Engineer: The target is a DUF4878 domain-containing protein from Pseudomonadota, possibly just one domain of it, and the binder is a nanobody. What is the site like?

Analyst: It is mostly helical, rich in methionine and lysine, with neighboring strands and loops. All structures and outcomes here are computed predictions, and no binding has been measured.

Engineer: Both chains are numbered sequentially, without an antibody numbering scheme. The target is: MLLTVLAGCQKQEAPDALYERYYQKSASGIATLEEEAHFYSARKRADVEQKIPAMMKMMGKTRDDVARVYLDMSQTLARCKKIELAGQSVSGNVAELTYRQTDVCGSTSTSPESQKVRLVNEGGWKIDHVEISL

The starting nanobody is: EVQLVESGGGTVQPGGSLRLSCEVSGTNIRIFVMGWDRQAPGKQRELVATIINRDSTHYADSVKGRFAISRDKDKNTVYLEMNNLKPEDTAVYYCDVVYLDRRRDDFFFSWGQGTQVTVSS

Predicted structure:
Amino acid sequence: MLLTVLAGCQKQEAPDALYERYYQKSASGIATLEEEAHFYSARKRADVEQKIPAMMKMMGKTRDDVARVYLDMSQTLARCKKIELAGQSVSGNVAELTYRQTDVCGSTSTSPESQKVRLVNEGGWKIDHVEISL
Amino acid sequence: EVQLVESGGGTVQPGGSLRLSCEVSGTNIRIFVMGWDRQAPGKQRELVATIINRDSTHYADSVKGRFAISRDKDKNTVYLEMNNLKPEDTAVYYCDVVYLDRRRDDFFFSWGQGTQVTVSS
């Protein structure tokens, strides 16, 4: 009873569930930058938006064309990884996840990699930062 | 983390040809876009050519039909074949790249120090 009541009061998607749903959607192909941005913290959204004008200039392309390239890169990243949750901690509005990952796209590396994911709670868990260690 | 090494610049007479090369190196990266910009004295830096992935190309109107961008199939090297060169092509040419950093799980961009191309009689 008590655990069921606590689960009912905690209806937000868990941090690992959010990250893994993002991973699945990225691998299948997110349609727009706006759709992808819903997964991101305000800080990460700003970081992505800061890069777009520079890419437009470097490529001689419109924002829509650059968005397509960015989303293709995101899809490639997701498809080229296989991840398994290895740990998590939640403290207030910050969650830190550790995943084991392997590259499944043409890399010769067979060594496991460690992925550290930071999420922040901004009306739901949002992806803030990812760092991969070897 | 990423290093870009440009080469192939120099002085040539009008109507001449040059081939620029740029070798991109770094650990744990995957290159998605490579390209060339140029900057003439007193002018803004301008796009010359880009190659997205391995074969989707784009050229500035001023160089179409004269310049060709290509990328090595097995290496992170981009080339710019410049033919029928004109005095207006005199500039510093910069190699640039958009890459995925596998450690940051994100994309970044970088550019080189440039190589001088001078077209004069």

The first round is Arg102Lys, in CDR3. How does it fare?

Analyst: It is predicted to weaken binding. Arg102 forms salt bridges with the target's Asp103 and Glu113, whereas lysine only grazes Glu131 and Ile132. The pose shifts, and the binder's Val33 and Leu100 lose their packing. Keeping the charge is evidently not enough in this design.

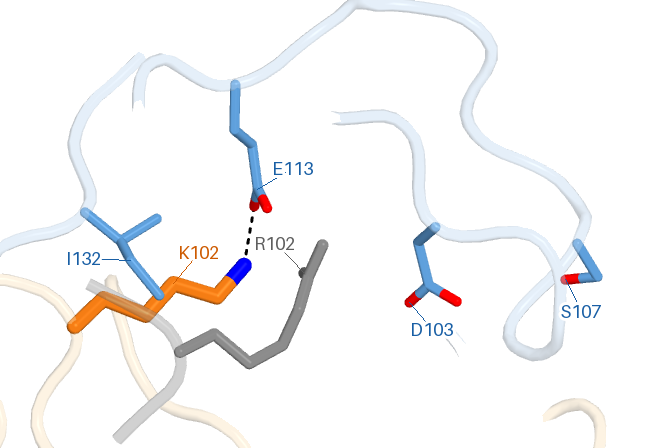
Arg102Lys near target Asp103, Glu113 and Ile132, with the old side chain gray, the new one orange and target residues blue. In every panel, a dashed line is a polar contact in that particular model; the text goes by what most predictions agree on, which may be fewer bonds.

Engineer: And Arg102Asn?

Analyst: The modelled interaction gets much weaker. A backbone hydrogen bond to the target's Lys81 replaces the salt bridges, probably a poor trade beside acidic residues. The starting design stays.

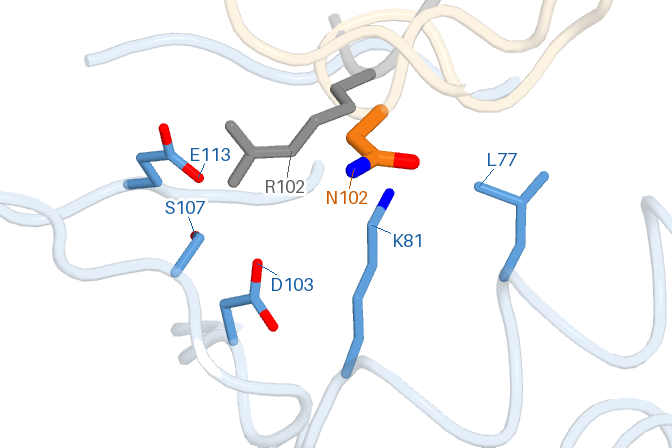
Arg102Asn near target Lys81, Asp103 and Glu113.

Engineer: What about Thr50Val in CDR2, with Arg102Lys and Asp106Asn in CDR3?

Analyst: The calculation strongly disfavors the set. The original residues contact the target's Met59, Asp103, Glu113 and Lys51, but the variant has no reliable placement, so its contacts cannot be compared and no single swap can be blamed.

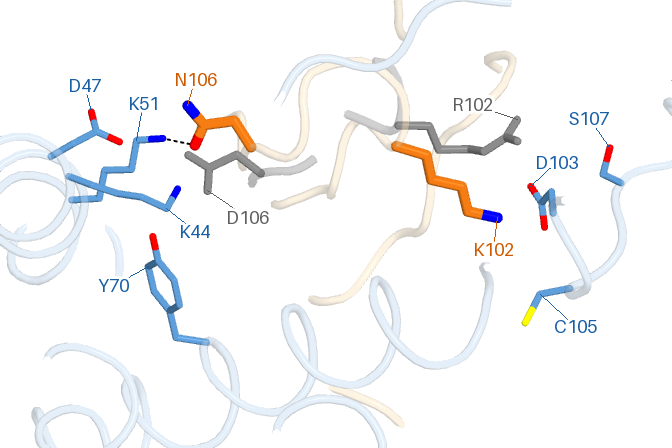
Arg102Lys and Asp106Asn with target Asp47, Lys51 and Asp103.

Engineer: What does Leu100Tyr do in CDR3?

Analyst: It is predicted to strengthen binding. Tyrosine keeps leucine's packing against the target's Leu77 and adds a hydrogen bond to Lys81, so a ring with a polar tip seems to suit this spot. The binder's Asn28 and Arg102 also reach target Leu134, while Phe32 and Val98 each give up some packing. This becomes the best design so far.

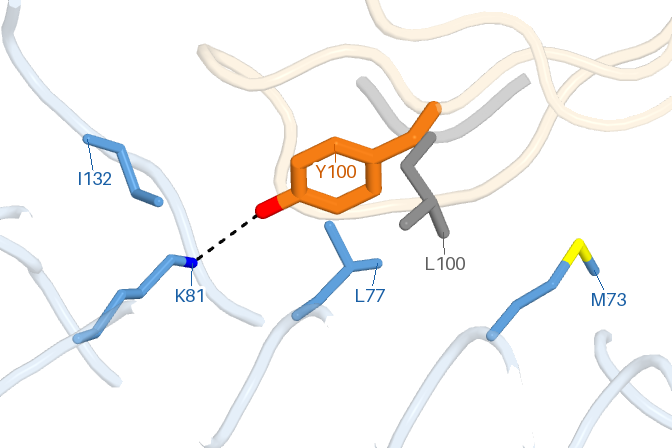
Leu100Tyr beside target Leu77 and Lys81.

Engineer: On that design, what about Asp106Asn alone?

Analyst: The modelled interaction gets stronger. Asp106 forms a salt bridge with the target's Lys51 but also sits near the negatively charged Asp47. Neutral asparagine hydrogen-bonds to both, which likely relieves repulsion while keeping a hold on the lysine. The swap is carried forward.

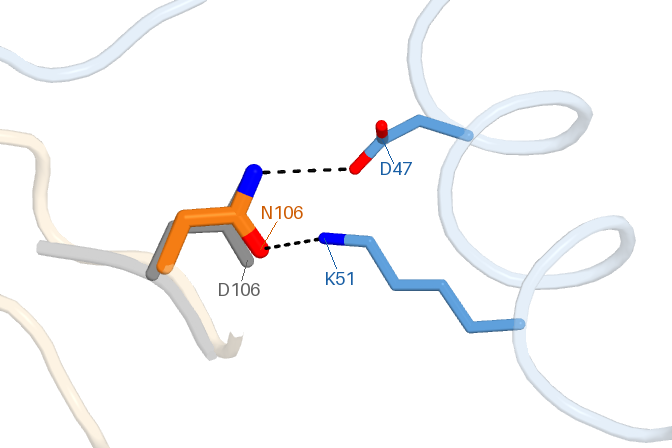
Asp106Asn beside target Asp47 and Lys51.

Engineer: How does Ile52Leu fare in CDR2?

Analyst: It is predicted to be very damaging. Both side chains rest against the target's Met59 and Val69, though leucine misses Lys61. That difference hardly explains so large a loss; isoleucine's branching near the backbone may matter.

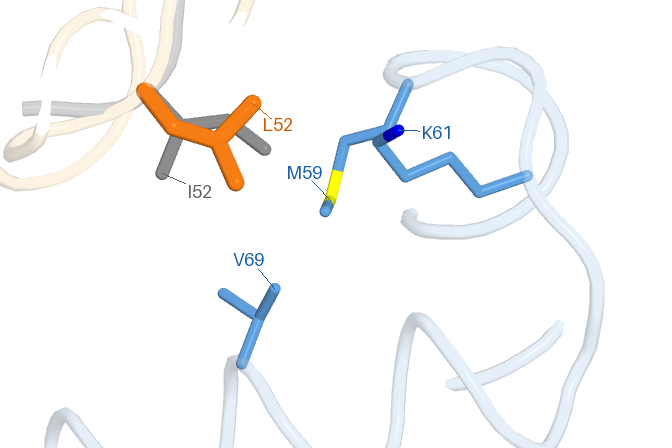
Ile52Leu with target Met59, Lys61 and Val69.

Engineer: And Asn28Val and Phe32Asp in CDR1, with Val98Trp in CDR3?

Analyst: Together they are predicted to weaken binding sharply. Position 28 lets go of the target's Leu134, position 32 keeps Met73 but loses Leu77, and tryptophan trades Met58 for Met55, Tyr70 and Met73. The binder's Val33 and Thr50 also leave target Met59. A charge on a nonpolar patch or an oversized ring could be responsible, but the effects cannot be separated.

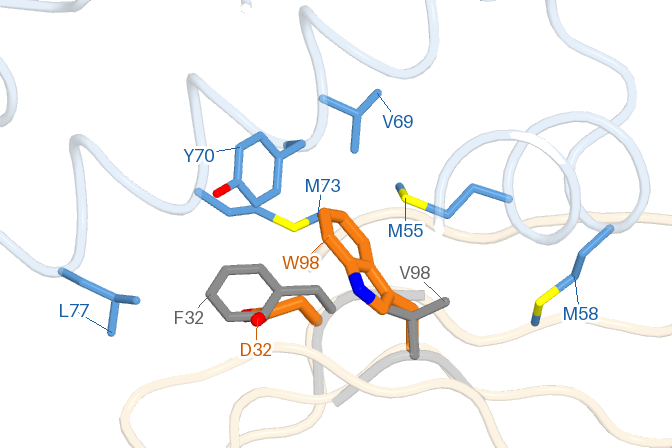
Val98Trp and Phe32Asp with target Met55, Met58, Tyr70, Met73 and Leu77.

Engineer: What happens with Val33Ile in CDR1?

Analyst: It is predicted to be tolerated, with no clear gain. Isoleucine keeps valine's contact with the target's Met59 and also reaches Met73. There seems to be room for the extra carbon but little reward, so Val33 stays.

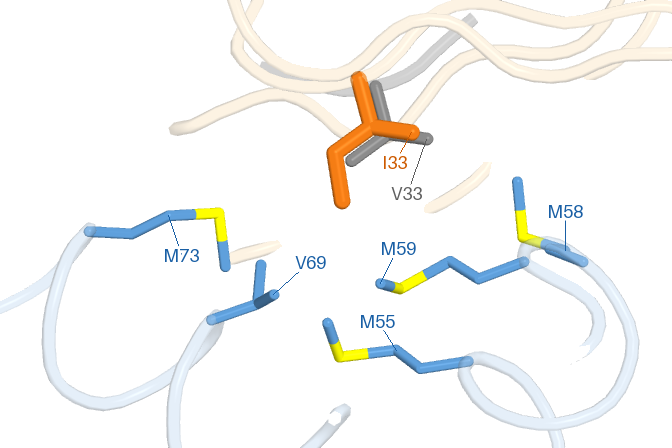
Val33Ile near target Met59 and Met73.

Engineer: And Phe107Leu in CDR3?

Analyst: That swap is disfavored by the calculation. Phe107 lies against the target's Tyr70, Met73 and Leu77, and its backbone hydrogen-bonds to Lys51. Leucine packs against Lys51, Met55, Tyr70 and Met73, but loses Leu77 and the hydrogen bond. The broader ring probably spans this patch better.

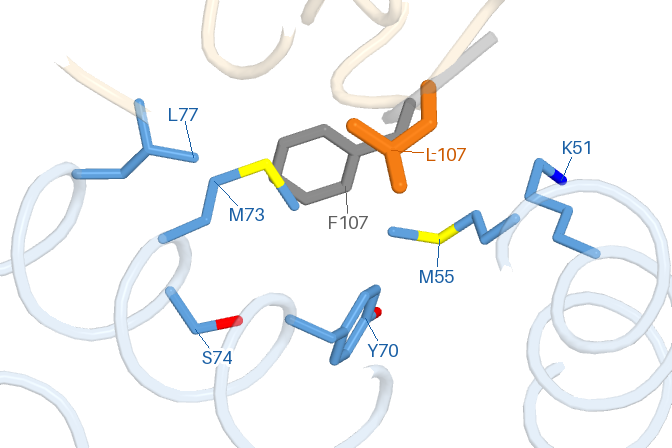
Phe107Leu among target Lys51, Met55, Tyr70, Met73 and Leu77.

Engineer: What about Phe32Ser, Ile52Tyr and Arg102Tyr, one in each CDR?

Analyst: The modelled interaction becomes far weaker, and no dependable pose emerges. The swaps replace side chains that pack on the target's helices and remove the charge paired with its Glu113. Any of these could contribute.

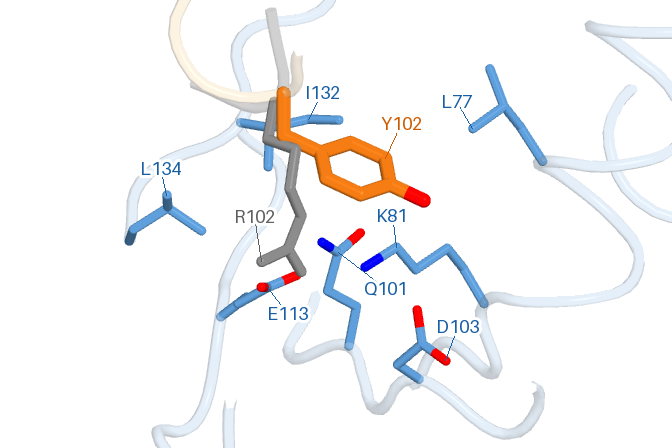
Arg102Tyr near target Asp103, Glu113 and Leu134.

Engineer: How about His58Asp in CDR2?

Analyst: Predicted binding is essentially unchanged. Histidine rests on the target's Gly60, while aspartate only brushes Lys61, forming no salt bridge. His58 stays in the best design so far.

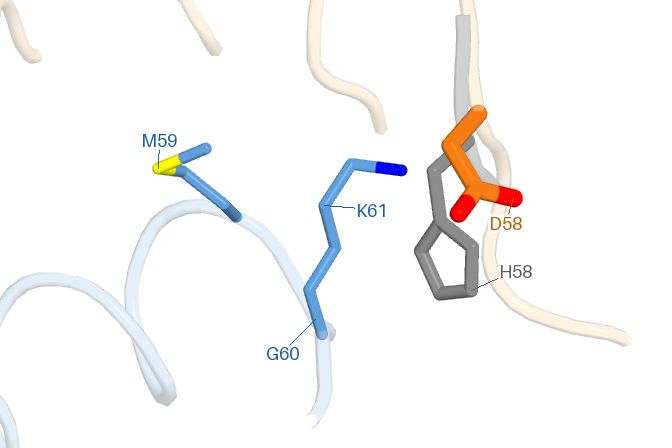
His58Asp beside target Gly60 and Lys61.

Engineer: And Phe32Leu in CDR1, with Arg103Tyr and Phe109Ile in CDR3?

Analyst: The combination is predicted to be highly damaging. Beforehand, the two rings pack on the target's helices, and Arg103 pairs backbone to backbone with its Ile132 while touching Leu134. The variant cannot be placed with confidence, so the cause remains open.

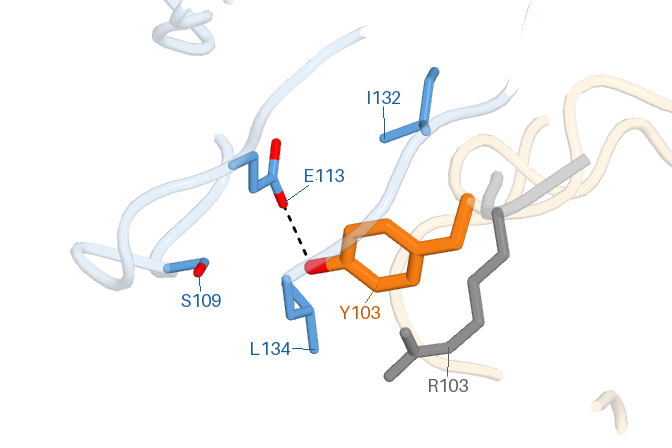
Arg103Tyr near target Glu113, Ile132 and Leu134.

Engineer: What does Arg30Asn do in CDR1?

Analyst: It is strongly disfavored by the calculation. Arginine only skims the target's Thr76 and Leu77, and asparagine skims Leu77, so the contacts don't explain the result. A residue can apparently matter with little direct contact.

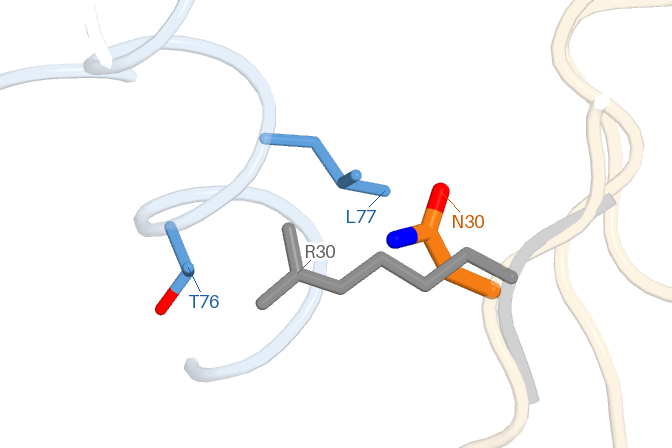
Arg30Asn near target Thr76 and Leu77.

Engineer: What about His58Asp, Arg102Lys and Phe109Ile together?

Analyst: The trio is predicted to be advantageous. Asp58 leaves the target's Gly60 and now forms a salt bridge with Lys61. Lys102 preserves arginine's Glu113 salt bridge and Leu134 packing. Ile109 keeps Ala54 but gives up Lys51 and Met55. Elsewhere, the binder's Val98 gains target Met73 and Ile52 loses Lys61.

No swap can take sole credit. Alone, His58Asp is neutral and Arg102Lys is disfavored in the starting design, so their effects appear to depend on their surroundings. All three enter the best design so far.

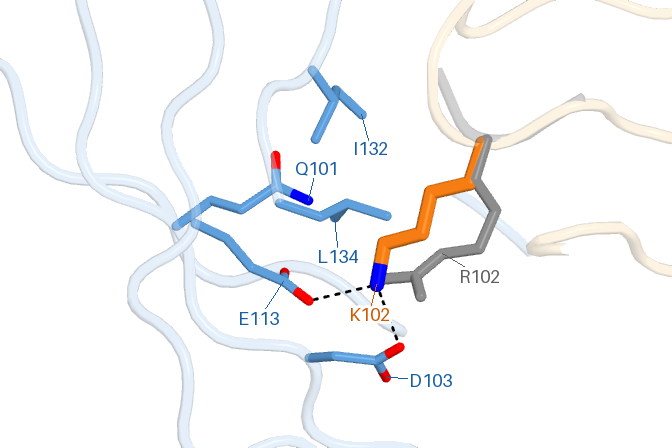
Arg102Lys with target Asp103, Glu113 and Leu134.

Engineer: From there, what about Asp58Asn?

Analyst: The modelled interaction stays about the same. A hydrogen bond to the backbone of the target's Met59 replaces the Lys61 salt bridge, and the binder's Ile52 regains Lys61. The charge therefore seems dispensable, though Asp58 is kept.

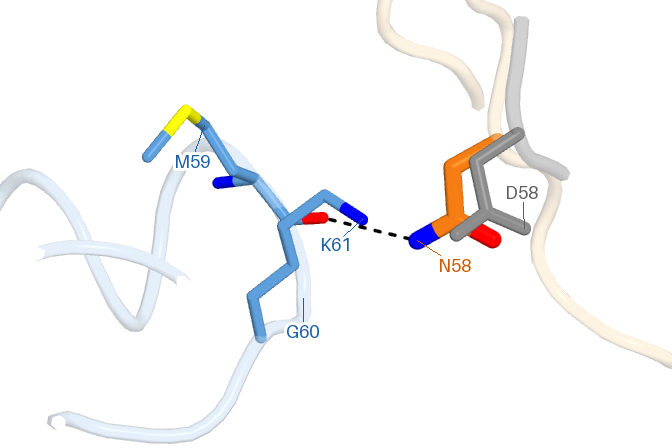
Asp58Asn beside target Met59, Gly60 and Lys61.

Engineer: And Ile52Thr in CDR2, with Val97Leu and Tyr100Arg in CDR3?

Analyst: They are predicted to weaken binding greatly, leaving no trustworthy pose. Val97 scarcely meets the target, but threonine puts a hydroxyl where Ile52 packs on its Met59 and Val69, and arginine could bring like charge near its Lys81. Both are plausible causes, and neither is isolated.

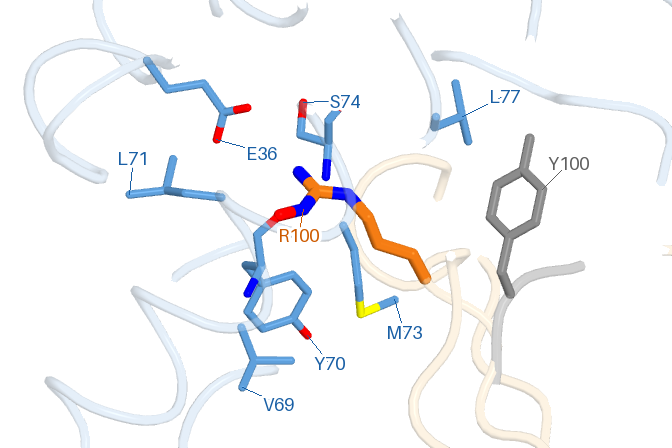
Tyr100Arg with target Tyr70, Met73 and Leu77.

Engineer: Which design comes out best overall?

Analyst: The one carrying His58Asp, Leu100Tyr, Arg102Lys, Asp106Asn and Phe109Ile. It is predicted to bind far better than the start, with a confidently modelled interface. Its sequence is: EVQLVESGGGTVQPGGSLRLSCEVSGTNIRIFVMGWDRQAPGKQRELVATIINRDSTDYADSVKGRFAISRDKDKNTVYLEMNNLKPEDTAVYYCDVVYYDKRRDNFFISWGQGTQVTVSS

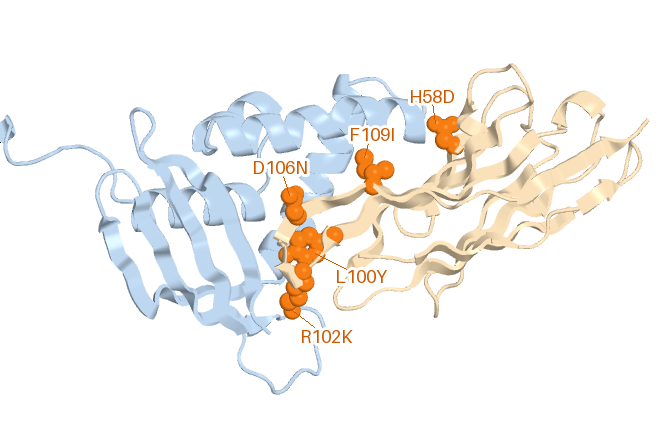
The final complex, with the target pale blue, the binder pale orange and side chains that differ from the start as orange spheres.

Engineer: So what does this target want from a binder?

Analyst: The predictions favor well-fitted nonpolar side chains over the target's Met58, Met59, Val69, Tyr70, Met73 and Leu77. The binder supplies Phe32, Val33, Ile52, Val98 and Phe107, and at 52 and 107 even leucine is disfavored.

Around that patch, they favor tyrosine at binder position 100 to reach target Lys81, a neutral amide at 106 between Asp47 and Lys51, and a positive side chain at 102 that actually reaches Glu113. The binder's Arg103 backbone and Asp105 also hold the target at Ile132 and Lys81, though neither is varied alone. Positions 33 and 58 allow some latitude.

The predictions argue against a negative charge beside target Asp47, asparagine in place of the binder's Arg30 or Arg102, and combined swaps that replace Phe32 or Ile52.